Variants of a nanobody against a VRR-NUC domain protein

The target was a VRR-NUC domain-containing protein from Eubacteriales.

Target sequence: MTELQHQQAVIKWSKQPHIREKWPLLKLLYHIPNERKCSEVMGRLLKLAGLKRGVPDLFLPVARGEYHGLYIEMKTPTGTTSDDQDWWIIELTDQGYFCEVCHGWQSAVRVLEWYMGLGHVD

Starting nanobody, numbered sequentially along its chain: QVQLQESGGGLVQAGGSLRLSCTTSGFTFSLRGLSWFRQAPGEEREFVGAIKLSDGYTDYADSVKGRFTISRDNAKNTFYLQMNSLKTEDTAVYYCAAAQYSTAHYYRESLFDYWGQGTQVTVSS

Backbone model:
Amino acid sequence: MTELQHQQAVIKWSKQPHIREKWPLLKLLYHIPNERKCSEVMGRLLKLAGLKRGVPDLFLPVARGEYHGLYIEMKTPTGTTSDDQDWWIIELTDQGYFCEVCHGWQSAVRVLEWYMGLGHVD
Amino acid sequence: QVQLQESGGGLVQAGGSLRLSCTTSGFTFSLRGLSWFRQAPGEEREFVGAIKLSDGYTDYADSVKGRFTISRDNAKNTFYLQMNSLKTEDTAVYYCAAAQYSTAHYYRESLFDYWGQGTQVTVSS
């Protein structure tokens, strides 16, 4: 499976009725615009509009436990992160977000399930 | 503050096996990954292997792949390096190191905030 196919599987999982009934706030999980197939002119305009390389793929803006939200960088089982991606993960972690590099869609689902359970112990 | 303690080092004959332990304590809830490194006398420290704490993803240096396995026991806050089919070239001080950031580059020493003091492994011919 490609990285995009893994990401699509996470989104498909999050839209299943029994998942949404258990965790309604998964409706807030979304793909961060961090690249787009386009002409060189359009690419330049998008950067001027705030597009940034290396930002994680998925964001869940739901606070749980001590974290302000969850960022996920999707990778294939053998995928690696770029220097820009590592920089973003460090910066976002330092700002109080939980950030995770997930190798495969099942890894991302386990992280999402774990994250949604934070702060429900009491 | 996180503290790491390695144990289980010693003398072993070539072809033998040894299991190292790395026990973590302190503010361990922030940790994202754990790696093993090693350093032979007069050599640069080299990556051995790593485990990502969220999903158990592992990576190994080519020189140890298939012979070494990293595992964890969450109840004991302990990570293991199982070393099989040991060679004299595996003789080194072994270090565990822990990172607070998620990455696919756990072979990079600069990503690790916490280091143990090391344990000696000696493989005799």

All structures, and each mutation's effect on binding, were computed rather than measured.

Variant 1. Lys52→Asn, in the binder's CDR2, ranked worse than the starting design. The lysine had hydrogen-bonded to the backbone of target Val101, in a strand. Asparagine may have been too short to reach it, although the variant could not be placed reliably on the target.

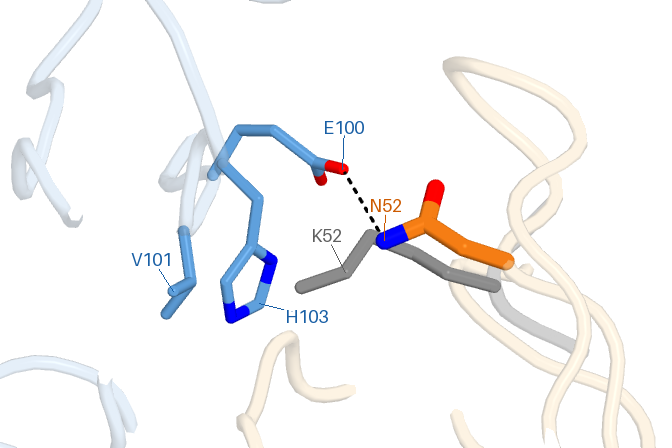
Lys52→Asn, with the old side chain gray, the new one orange, and target Glu100, Val101 and His103 blue. These views use one predicted model apiece and draw its polar contacts as dashes; the text goes by what most predictions agree on, which may be fewer bonds.

Variant 2. Ser102→Asn, in CDR3, was predicted to diminish binding. The serine had sat against target Glu100, hydrogen-bonding to it and to the Val101 backbone. No trustworthy pose emerged, but the result suggested little room for a larger side chain, even a polar one.

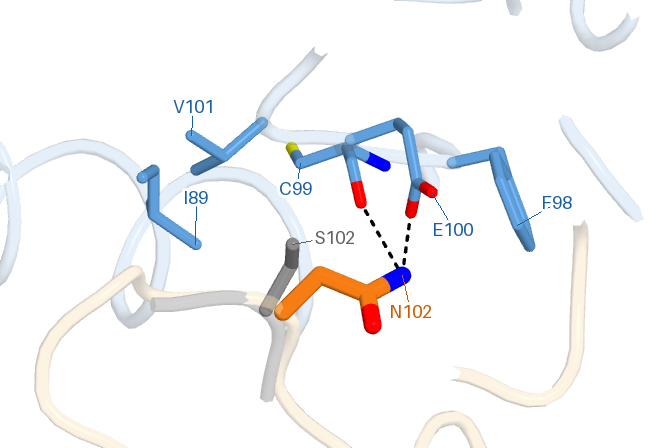
Ser102→Asn near target Phe98, Glu100 and Val101.

Variant 3. Ser102→Val + Ala104→Ile, both in CDR3, weakened the modelled interaction. Valine lacked the serine's hydroxyl, while isoleucine added bulk where alanine had rested against target Thr80 and Thr81. Either could have been responsible, and the new contacts remained uncertain.

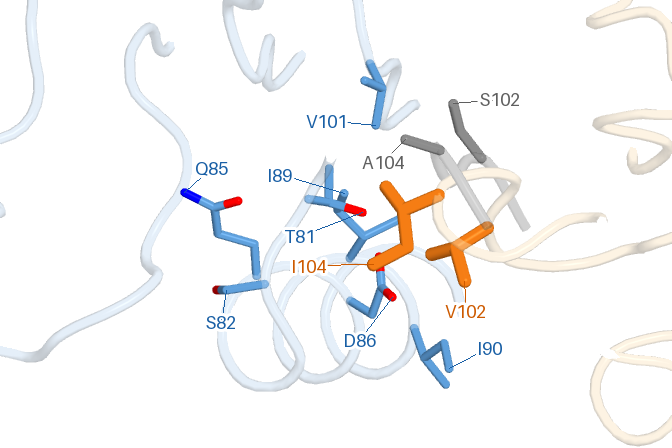
Ser102→Val + Ala104→Ile laid onto the earlier design's pose, near target Thr81, Asp86 and Val101.

Variant 4. Tyr101→Ser + Leu111→Val, in CDR3, ranked worse. The tyrosine had lain along a target helix at Ile90, Thr93 and Asp94, hydrogen-bonding to the aspartate, whereas the leucine had only grazed Ile90. Losing the ring seemed the likelier cause, though there was no dependable structure to check.

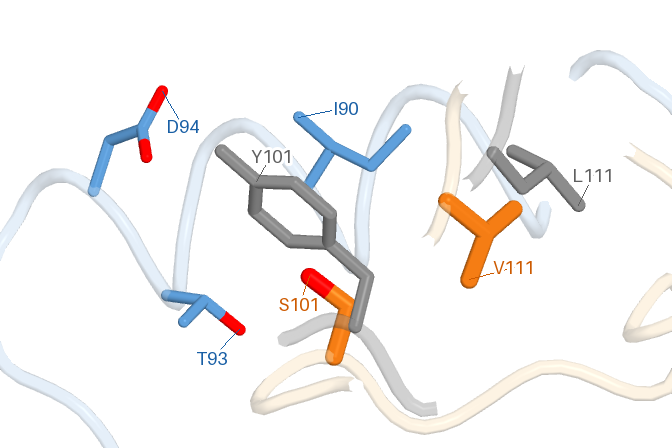
Tyr101→Ser + Leu111→Val beside target Ile90, Thr93 and Asp94.

Variant 5. With Asp55→Leu + Ala104→His + Arg108→Lys, predicted binding was much weaker. Asp55 in CDR2 had hydrogen-bonded to target Ser107, and Arg108 in CDR3 had formed salt bridges with target Asp83 and Asp86. Histidine may have crowded the target loop beside binder position 104, but the pose was unresolved and no single mutation could be blamed.

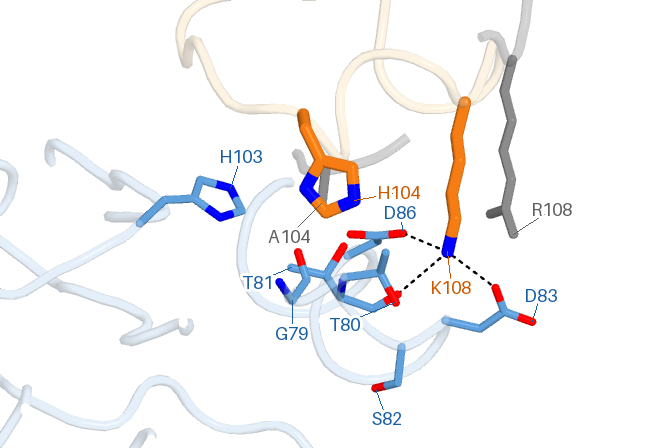
Ala104→His + Arg108→Lys near target Thr80, Thr81, Asp83 and Asp86.

Variant 6. Leu111→Trp left predicted binding about the same. The large ring reached target Asp86, but binder Thr103 lost its hydrogen bond to that residue, and binder Ala104 and His105 no longer packed against target Thr81. Gain and loss apparently cancelled, and the starting nanobody remained the best design so far.

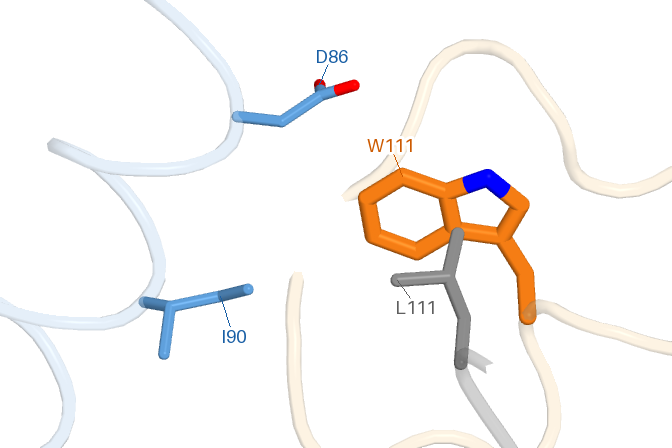
Leu111→Trp beside target Asp86 and Ile90.

Variant 7. His105→Arg, in CDR3, was predicted to boost binding greatly. Histidine had hydrogen-bonded to target Thr80 and Thr81. Arginine stretched along Thr81, Ser82 and Asp83, bonded to the loop's backbone, and formed salt bridges with Asp83 and Asp86 in the adjoining helix. Binder Thr103 also gained a hydrogen bond to target Thr81. A long, positive side chain appeared to suit this acidic patch, and the mutation was carried forward.

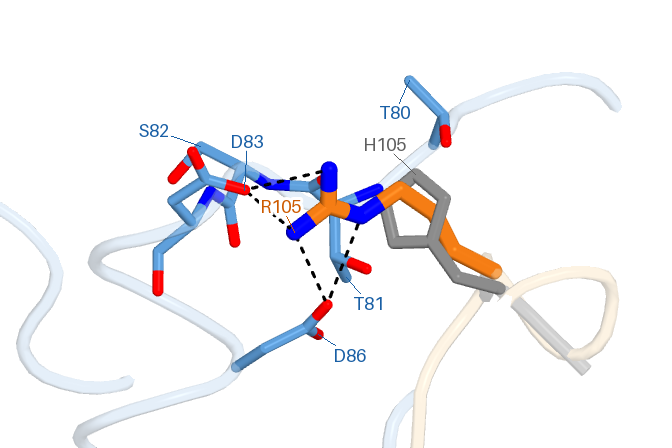
His105→Arg with target Thr81, Ser82, Asp83 and Asp86.

Variant 8. Lys52→Gln + Ser54→Phe + Arg108→Leu strengthened the modelled interaction. In CDR2, Ser54 had contacted only target Glu100; phenylalanine gave up the hydrogen bond there but packed against Glu100, Arg110, Val111 and Trp114. Glutamine kept the bond to the target's Val101 backbone and added one to Glu100. Leucine made no lasting contact in place of the arginine's salt bridges, and binder Asp55 came near the like charge of target Glu100. The aromatic packing plausibly outweighed these costs, though it was not tested alone. All three mutations were kept.

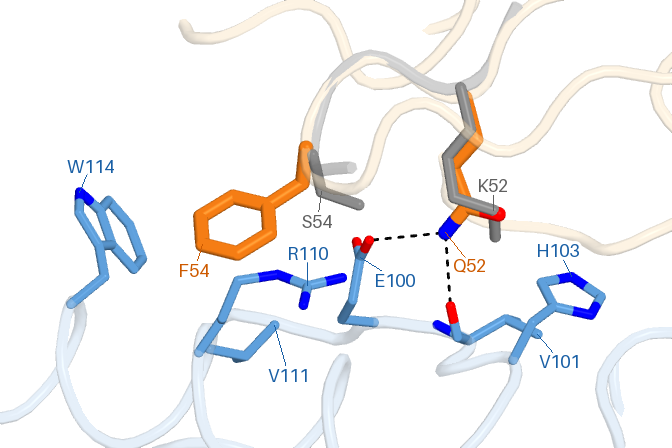
Lys52→Gln + Ser54→Phe with target Glu100, Val101, Arg110, Val111 and Trp114.

Variant 9. Arg105→Pro ranked far worse than the best design so far, and no convincing complex was obtained. Proline could not replace the arginine's salt bridges to target Asp83 and Asp86, and its rigid ring may also have distorted CDR3.

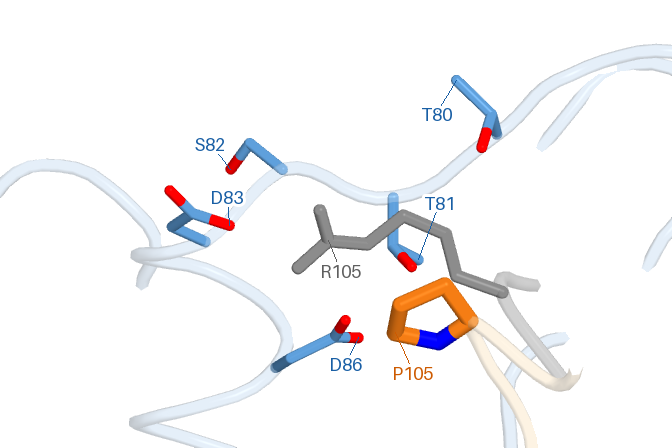
Arg105→Pro laid onto the earlier design's pose, near target Thr81, Asp83 and Asp86.

Variant 10. Ser30→Ile + Tyr57→Asp was predicted to diminish binding sharply. Ser30 in CDR1 had merely brushed target Tyr67, while Tyr57 in CDR2 had leaned on target His103. Trading that ring for a short acid seemed the more probable cause, but the mutations were not separated and the variant's placement was uncertain.

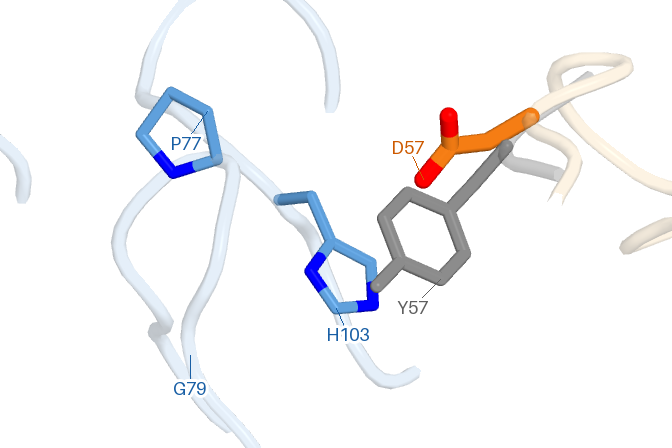
Tyr57→Asp laid onto the earlier design's pose, near target Pro77, Gly79 and His103.

Variant 11. Tyr101→Leu made the modelled interaction much weaker. Leucine touched target Ile89 and Ile90 but lost the tyrosine's contacts with Thr93 and Asp94, including the hydrogen bond. Elsewhere, binder Phe54 parted from target Arg110, and binder Arg105 lost its bond to the target's Thr81 backbone. Hydrophobicity alone seemed insufficient on this helix.

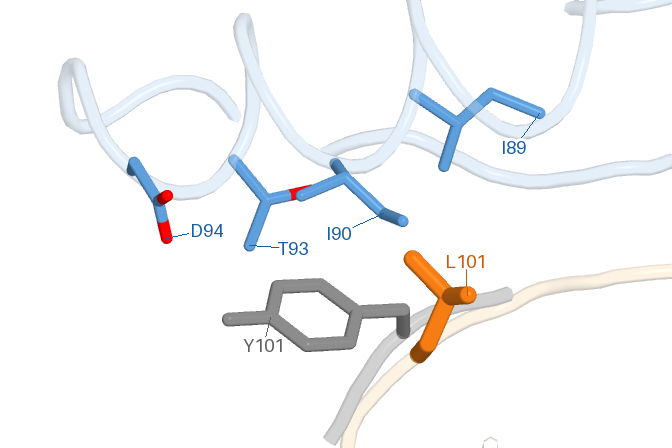
Tyr101→Leu against target Ile89, Ile90, Thr93 and Asp94.

Variant 12. Phe54→Ser + Tyr57→Leu + Ala104→Pro ranked far worse. CDR2 lost the rings that had met target Trp114 and His103, and proline removed the backbone NH at a position whose backbone had bonded to target Thr81. Any of these could have mattered, and the model was too uncertain to distinguish them.

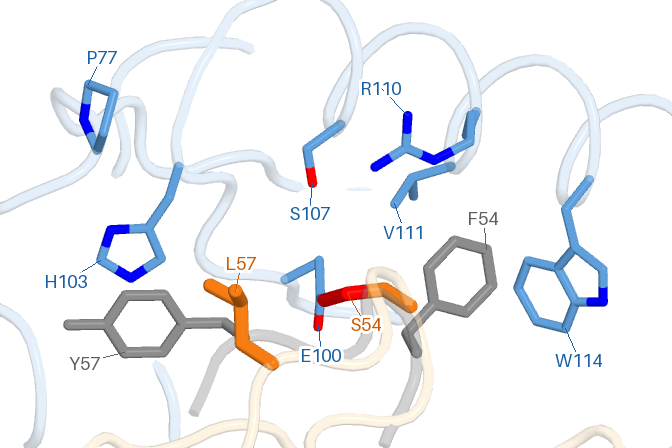
Phe54→Ser + Tyr57→Leu near target Glu100, His103, Val111 and Trp114.

Variant 13. Tyr57→His left predicted binding essentially unchanged. Histidine lay against target His103 as tyrosine had, suggesting that a smaller ring could serve and the hydroxyl was dispensable. The mutation was not carried forward.

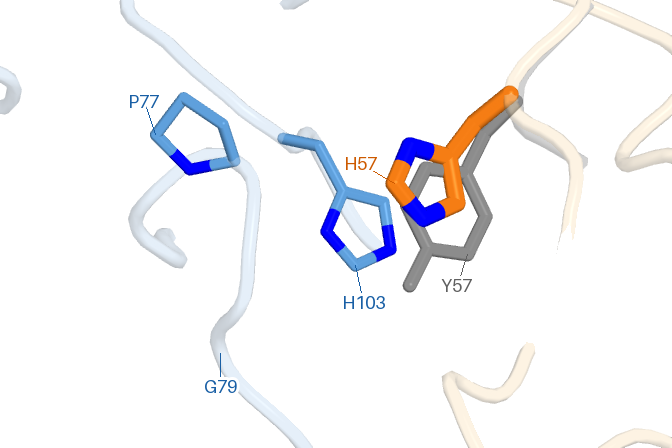
Tyr57→His beside target Pro77, Gly79 and His103.

Variant 14. With Gln52→Lys + Tyr57→Arg, predicted binding was stronger. The restored lysine formed a salt bridge with target Glu100 where glutamine had made a hydrogen bond, and it packed against Val101 while keeping the backbone bond. Arginine stayed against target His103 and also hydrogen-bonded to the Pro77 backbone, although binder Asp55 lost its bond to target Ser107. Added charge and reach may both have helped, and the pair was retained.

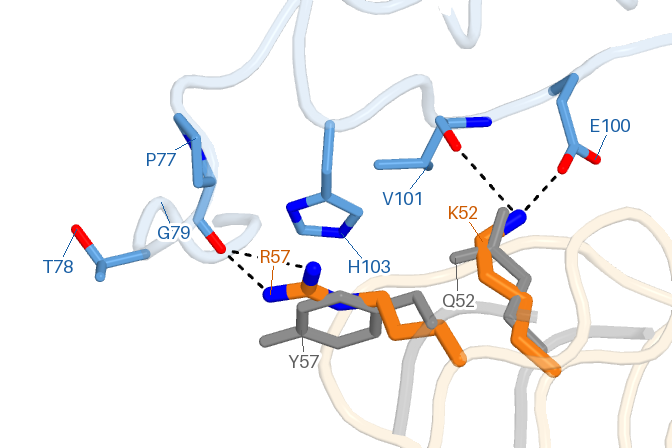
Gln52→Lys + Tyr57→Arg with target Pro77, Glu100, Val101 and His103.

Variant 15. Tyr101→Arg + Ser102→Arg greatly weakened the modelled interaction and left no credible pose. Although target Asp94 and Glu100 offered opposite charges, the arginines probably could not reproduce the tyrosine's fit on the helix, the serine's fit against the strand, or both.

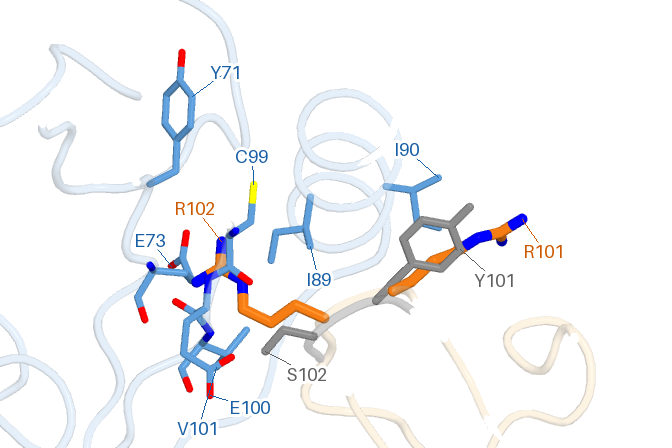
Tyr101→Arg + Ser102→Arg laid onto the earlier design's pose, near target Ile90, Glu100 and Val101.

Variant 16. Tyr101→Ser ranked worse. Serine still touched target Ile90 but no longer reached Thr93 or Asp94, again suggesting that tyrosine's length mattered. The contacts did not clearly explain why the penalty was milder than leucine's, which was incurred in a different parent design.

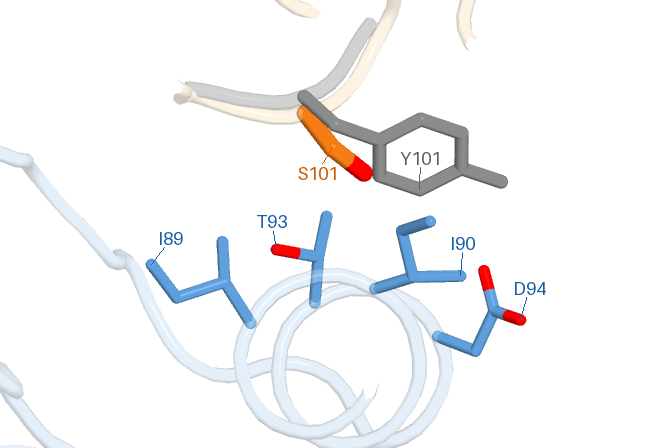
Tyr101→Ser beside target Ile90, Thr93 and Asp94.

Variant 17. Arg57→Ser + Thr103→His + Arg105→Gln was predicted to diminish binding severely. Serine lacked the reach that had linked position 57 to target Pro77, histidine replaced a threonine bonded to target Thr81 and Asp86, and glutamine had no charge for the salt bridges. The new geometry was unreliable, and each mutation's share remained unknown.

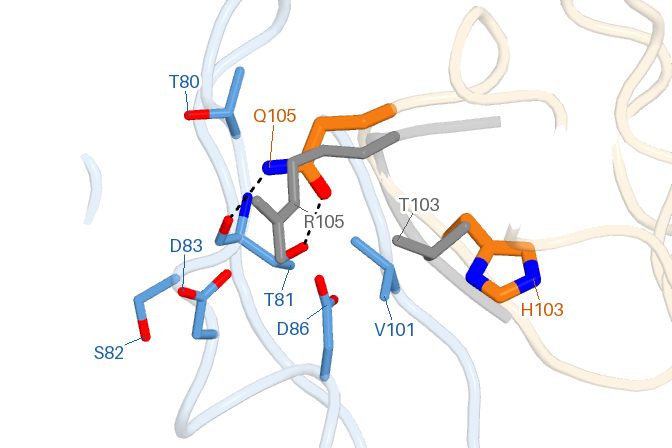
Thr103→His + Arg105→Gln near target Thr81, Asp83 and Asp86.

Variant 18. Ala104→Asn ranked far worse. Asparagine still touched target Thr80 and bonded to the Thr81 backbone, but the alanine's packing against Thr81 and its own backbone bond were gone. Binder Arg105 also lost its packing against target Thr81 and Ser82 and its bond to the Thr81 backbone. The larger residue probably pushed this stretch of CDR3 out of place.

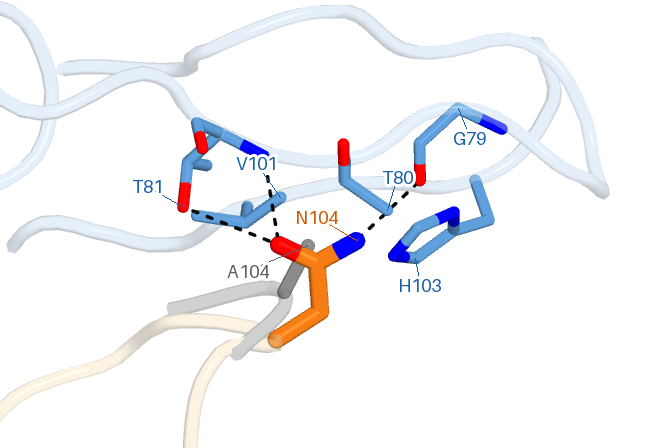
Ala104→Asn beside target Gly79, Thr80 and Thr81.

The best design overall was variant 14, which ranked far better than the start and had a confidently predicted interface. It differed from the start by Ser54→Phe + Tyr57→Arg + His105→Arg + Arg108→Leu.

Final sequence: QVQLQESGGGLVQAGGSLRLSCTTSGFTFSLRGLSWFRQAPGEEREFVGAIKLFDGRTDYADSVKGRFTISRDNAKNTFYLQMNSLKTEDTAVYYCAAAQYSTARYYLESLFDYWGQGTQVTVSS

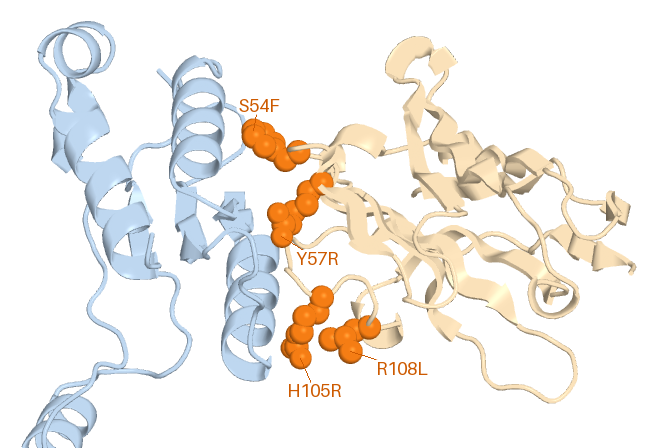
The whole final complex, with the target pale blue, the binder pale orange, and side chains that differ from the start as orange spheres.

In CDR3, the predictions favored arginine at 105 facing target Asp83 and Asp86, the clearest single gain, and tyrosine at 101 spanning the target helix from Ile90 to Asp94. Between them, they favored small residues: Ser102 against the target strand, and Thr103 and Ala104 beside target Thr81.

In CDR2, they favored a long hydrogen-bond donor such as lysine at 52 for target Glu100 and Val101, phenylalanine at 54 for the patch around target Val111 and Trp114, and arginine or an aromatic ring at 57 against target His103. Support for binder Phe54, Arg57 and Thr103 came only from combined mutations, and so was less certain.

The predictions argued against enlarging binder residues 102 or 104, shortening 52 or 101, or giving up the arginine at 105. Positive charge appeared to help on this acidic surface only where the side chain also fitted.